Tuning a nanobody against the acetolactate synthase small subunit

The starting design is a 126-residue nanobody that sits along a target strand and reaches its CDR3 over to a neighbouring helix and loops. The target is the acetolactate synthase small subunit from Alteromonadaceae, possibly just one domain of it. Every structure and binding outcome here comes from computation, with nothing measured.

Target sequence: MQYQIELHLNNQPAALERVLQVVRYRQFQLEALQMQPQGQDKLTVQLKVSGQQSINILTSQLNKLYDLARLTIQHELPLQATA

Starting design: QVQLQESGGGLVAAGGSLRLSCAASGNISSFLFIGWYRQAPGKERELVASIISSGGTNYADSVKGRFTISRDNAKNTVYLAMASLKPEDTAVYYCAALDLAYLLSGRGGLASLFYWGQGTQVTVSS

Numbering runs sequentially along each chain, not by an antibody scheme. The binder's S50, Y37 and R45 hydrogen bond to the target's strand at L33, M35 and Q36, while CDR1 and CDR2 side chains cover that strand and CDR3 touches the helix at target L16 and E17. All mutations are in the binder, and each step is compared with the working design, the best one so far.

We begin with L104K and L110Y in CDR3. L104 rests on target E17, and L110 on target L9, N10, N11, K42 and L43. In this variant, predicted recognition of the target is far better, and it becomes the working design. Y110 extends to target Q12, P13 and D41, hydrogen bonds to the backbone of N10 and Q12, and pairs backbones with Q40. Its ring and hydroxyl probably suit a site offering both greasy surface and exposed backbone. K104 stays against E17, a sensible charge match, but this step cannot divide the credit.

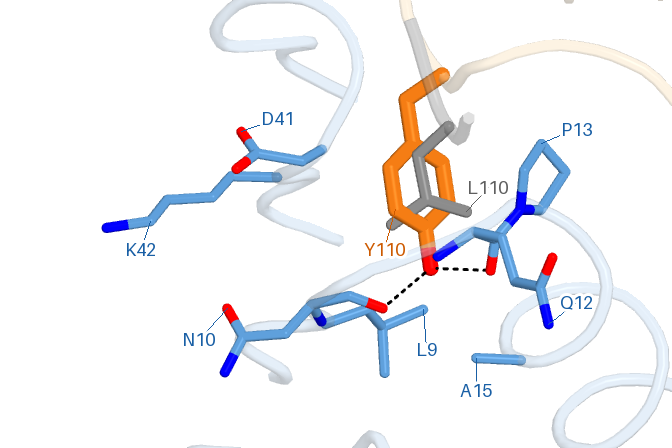
L110Y beside target L9, N10, Q12, P13, D41 and K42, with the old side chain gray, the new one orange and the target's residues blue. Dashes in these pictures mark polar contacts in a single prediction; the text goes by what most predictions agree on, which may be fewer bonds.

Next is L113I, at a CDR3 leucine lying against target P13. Taken alone, it is predicted to bind about as tightly as the working design, so L113 stays. Isoleucine keeps the contact, which suggests either branching pattern can cover the proline.

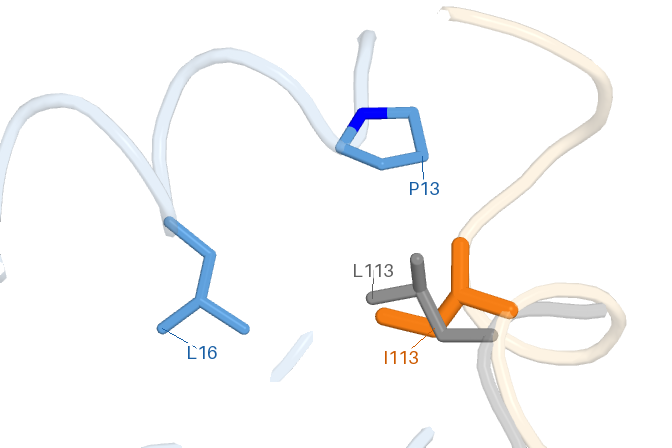
L113I with target P13 and L16.

Y110N swaps the tyrosine nestled between the target's N10 and Q40 regions for a short amide. If we introduce it, the prediction is looser binding, and it is dropped. N110 holds no steady contact, and the binder's G109, A111 and S112 lose their hydrogen bonds to target G39 and Q40. The ring apparently anchors its neighbours too.

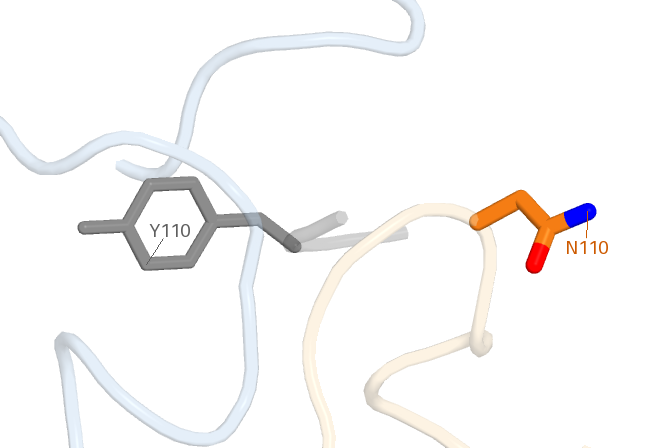
Y110N, with the earlier binder laid onto the new pose and no target residues drawn.

G109Q adds a side chain to a CDR3 glycine whose backbone hydrogen bonds to target Q40. My read of the model is probably no real difference in affinity, so it is not kept. Q109 leans on Q40 instead, and nearby contacts are both gained and lost, perhaps cancelling out.

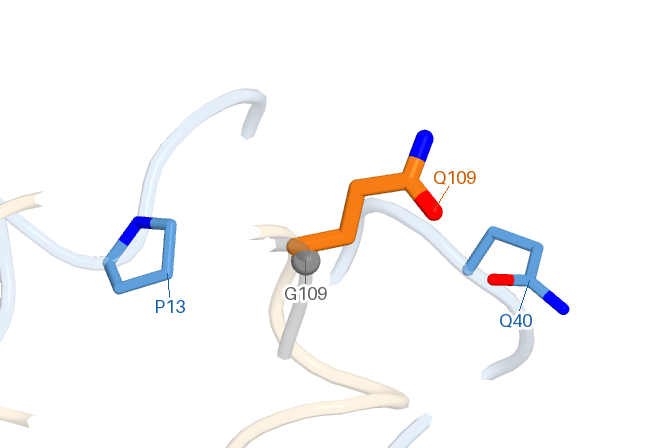
G109Q with target P13 and Q40.

G109S puts a smaller polar residue on that same Q40-bonded glycine. Predicted recognition is better, and the working design takes S109. Serine also rests on target Q40, while binder A111 and S112 lose hydrogen bonds, as they do with glutamine. A small side chain may steady the loop without crowding it, though the contacts don't explain the gain.

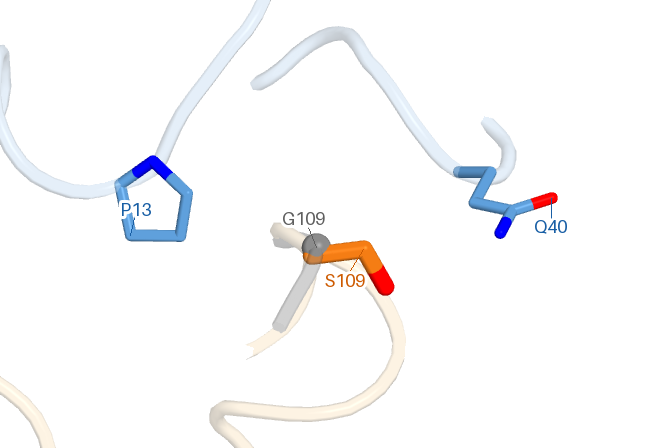
G109S with target P13 and Q40.

Over in CDR2, G56S changes a glycine that only grazes target E31. This variant is expected to bind less tightly than the working design, and is set aside. Serine hardly reaches E31 either, so the contacts give no clear cause. The loop may prefer glycine's backbone freedom.

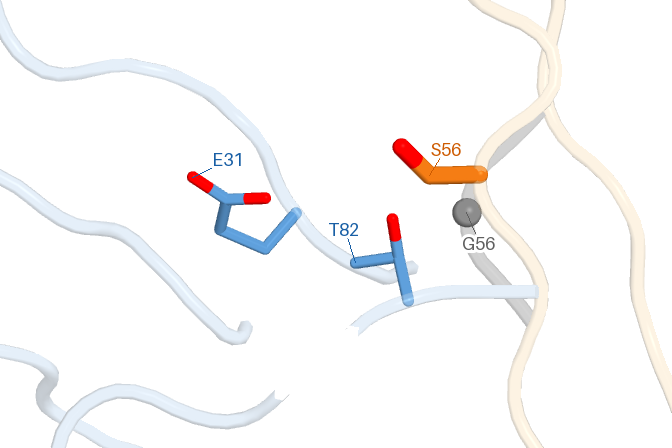
G56S with target E31 and T82.

L100H and F114Y come together in CDR3. L100 brushes target E17, while F114 sits on target M35, P37 and L43. With both in, the model shows much looser binding, and neither is kept. H100 gains a hydrogen bond to E17, but Y114 retains only M35, and binder R45 loses its bond to target Q36. A hydroxyl may fit poorly in that greasy patch, although the histidine could share the blame.

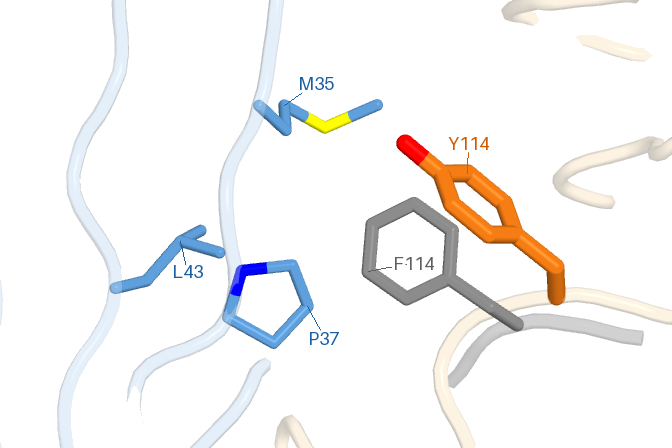
F114Y with target M35, P37 and L43.

I52T shrinks a CDR2 residue that covers target L30 and L33. My read is a large predicted loss in affinity, so I52 stays. Threonine leaves L30 and scarcely reaches L33. It is still beta-branched, so the likely problem is lost hydrophobic bulk and a hydroxyl facing leucines.

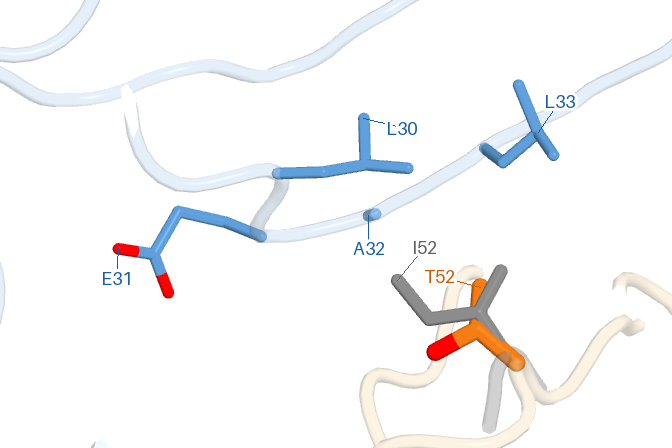
I52T with target L30, E31, A32 and L33.

F33L removes the CDR1 ring lying across target L33, Q34 and M35. Predicted recognition is poorer, and the phenylalanine is retained. The new leucine reaches only the target's L33, so being hydrophobic seems insufficient without the breadth to span the strand.

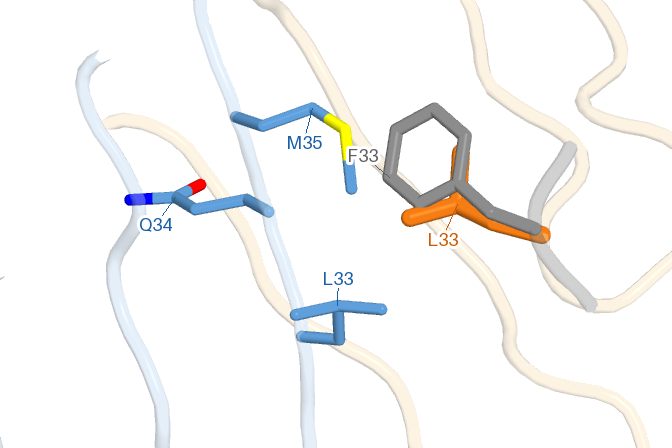
F33L with target L33, Q34 and M35.

Y110W enlarges the ring that hydrogen bonds to the backbone of target N10 and Q12. On its own, it is predicted to bind far less tightly, and is discarded. Tryptophan keeps most of the packing and the backbone pairing with target Q40, but loses both of those hydrogen bonds. That points to tyrosine's hydroxyl as important, though the bulkier ring may also fit awkwardly.

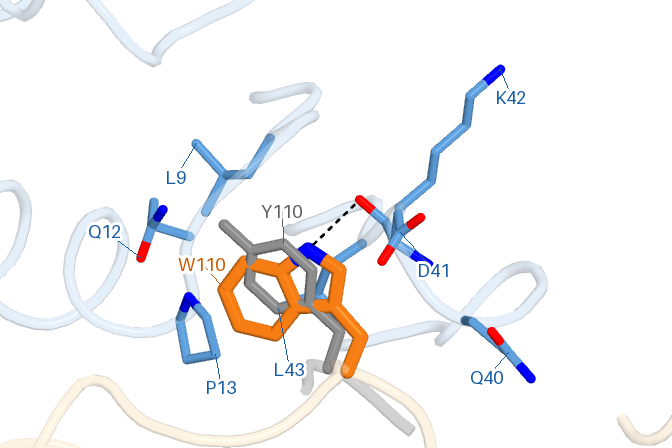
Y110W with target L9, Q12, P13, Q40, D41, K42 and L43.

S54R and G108K add positive charges at CDR2 and CDR3 positions that just skim target L30 and P13, respectively. If we introduce them, modelled binding is looser, so both are dropped. R54 forms a salt bridge with target E31 and touches Q29, while K108 makes only glancing contact. The contacts don't explain the loss, but an exposed salt bridge often earns little because water competes for both charges.

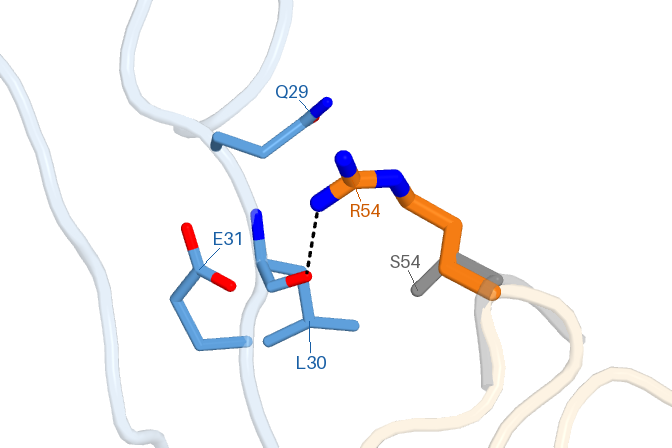
S54R with target Q29, L30 and E31.

L98I reshapes a CDR3 residue resting on target M35. My read is probably a gain in computed affinity, and I98 joins the working design. It keeps the M35 contact, and binder L32 picks up target L20. Beta-branching may settle the hydrophobic cluster a little differently, though that is only an inference.

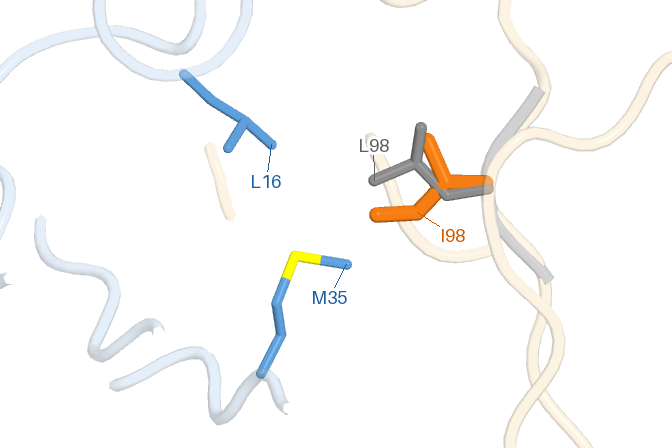
L98I with target L16 and M35.

Y110N comes up again, now alongside S109 and I98, with the tyrosine still engaging target L9 through P13 and Q40 through L43. Predicted recognition is far poorer, so Y110 stays. Asparagine again finds no lasting contact, and binder S109 comes off target Q40. It seems too short to bridge the site in either background.

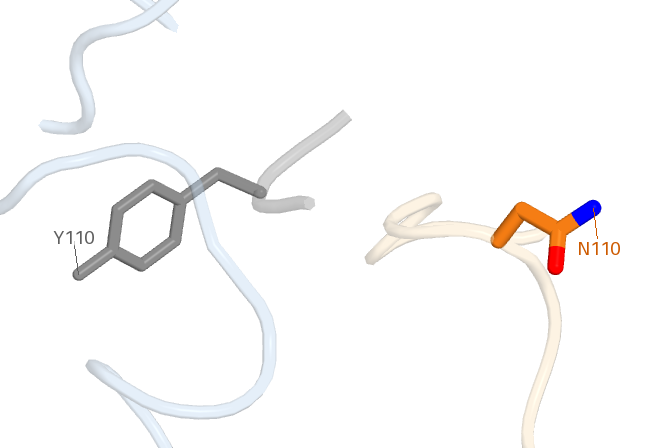
Y110N in the updated design, with the earlier binder laid onto the new pose and no target residues drawn.

G108M and A111G are paired in CDR3, where G108 is in faint contact with target P13 and A111 lies on target Q40. The pair is expected to bind less tightly, and is not carried forward. M108 settles on P13, and G111 trades the Q40 contact for a backbone hydrogen bond with target G39. A floppier loop or the loss of glycine at 108 could be responsible, and the two can't be separated here.

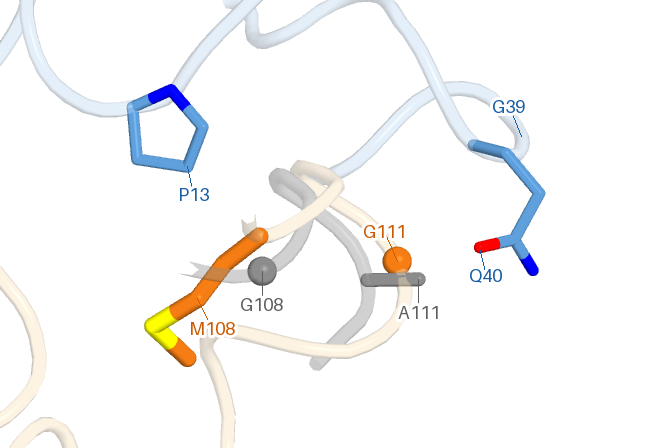
A111G and G108M with target P13, G39 and Q40.

G56A and Y110G add a methyl at the fringe of target E31 and remove the ring that spans the target's N10 and Q40 regions. With both, the prediction is much looser binding, and the working design is unchanged. A56 still hardly touches E31, G110 has no stable contact, and the pose shifts, taking binder I52, K104 and S109 off target L30, E17 and Q40. Given the other changes at 110, the missing ring is the likely main cause, but A56 may contribute.

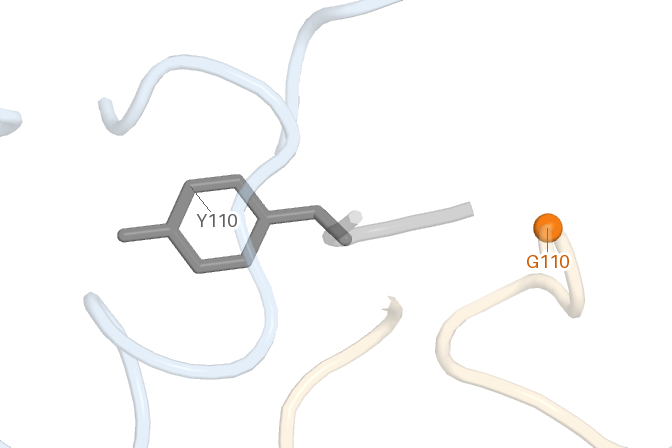
Y110G, with the earlier binder laid onto the new pose and no target residues drawn.

S54T adds a methyl to the CDR2 serine at the edge of target L30. My read of the model is no real difference in affinity, so S54 remains. Threonine is just as peripheral, which probably explains the tolerance.

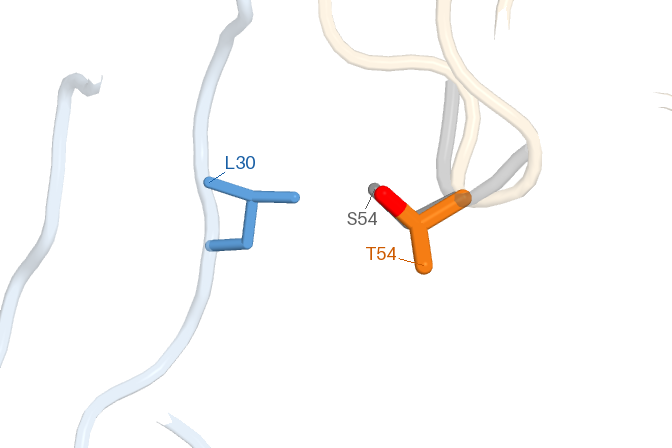
S54T with target L30.

F33S and I98G trim two residues that meet on target M35, with F33 also covering target L33. Predicted recognition is far poorer, and both are rejected. No reliable pose emerges, so there are no new contacts to interpret. Stripping away both hydrophobic side chains plausibly leaves M35 without enough cover.

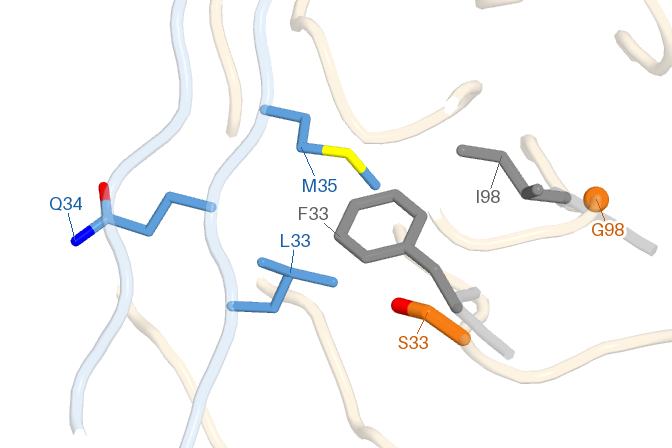
F33S and I98G, laid onto the earlier design's pose, with target L33, Q34 and M35.

The best design overall carries L98I, L104K, G109S and L110Y. It has a confidently modelled interface and is predicted to bind far better than the start.

Final design: QVQLQESGGGLVAAGGSLRLSCAASGNISSFLFIGWYRQAPGKERELVASIISSGGTNYADSVKGRFTISRDNAKNTVYLAMASLKPEDTAVYYCAAIDLAYLKSGRGSYASLFYWGQGTQVTVSS

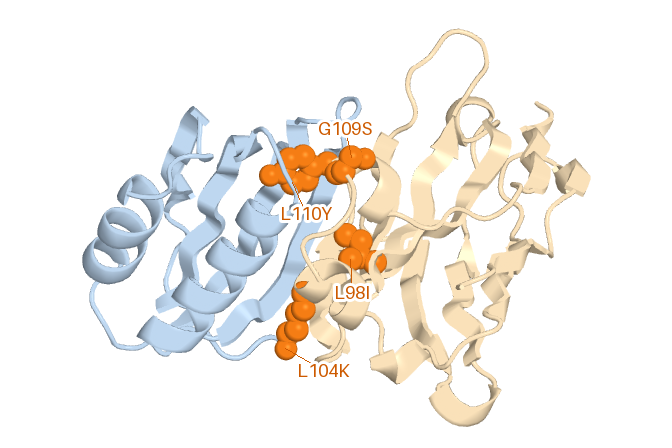
The whole final complex, with the target pale blue, the binder pale orange and the side chains that differ from the start as orange spheres.

For this target, the predictions favor tyrosine at binder position 110, with its ring packed between the target's L9 to P13 and D41 to L43 stretches and hydrogen bonds to the N10 and Q12 backbone. Beside it, they favor a small serine at 109, which hydrogen bonds to target Q40 in the final model. The target's L30, L33 and M35 want hydrophobic cover, best supplied here by binder I52, F33 and I98, with F114 continuing onto target P37 and L43. Binder K104 near target E17 is reasonable but never tested alone, while positions 54 and 113 tolerate conservative swaps.

The predictions argue against asparagine or tryptophan at binder 110, smaller side chains at 33 or 52, and serine at 56. Glycine at 110, tyrosine at 114 and long side chains at 108 look risky too, though each appears only in paired mutations. A new salt bridge or hydrogen bond to the target's E31 or E17 is not enough by itself to justify a variant.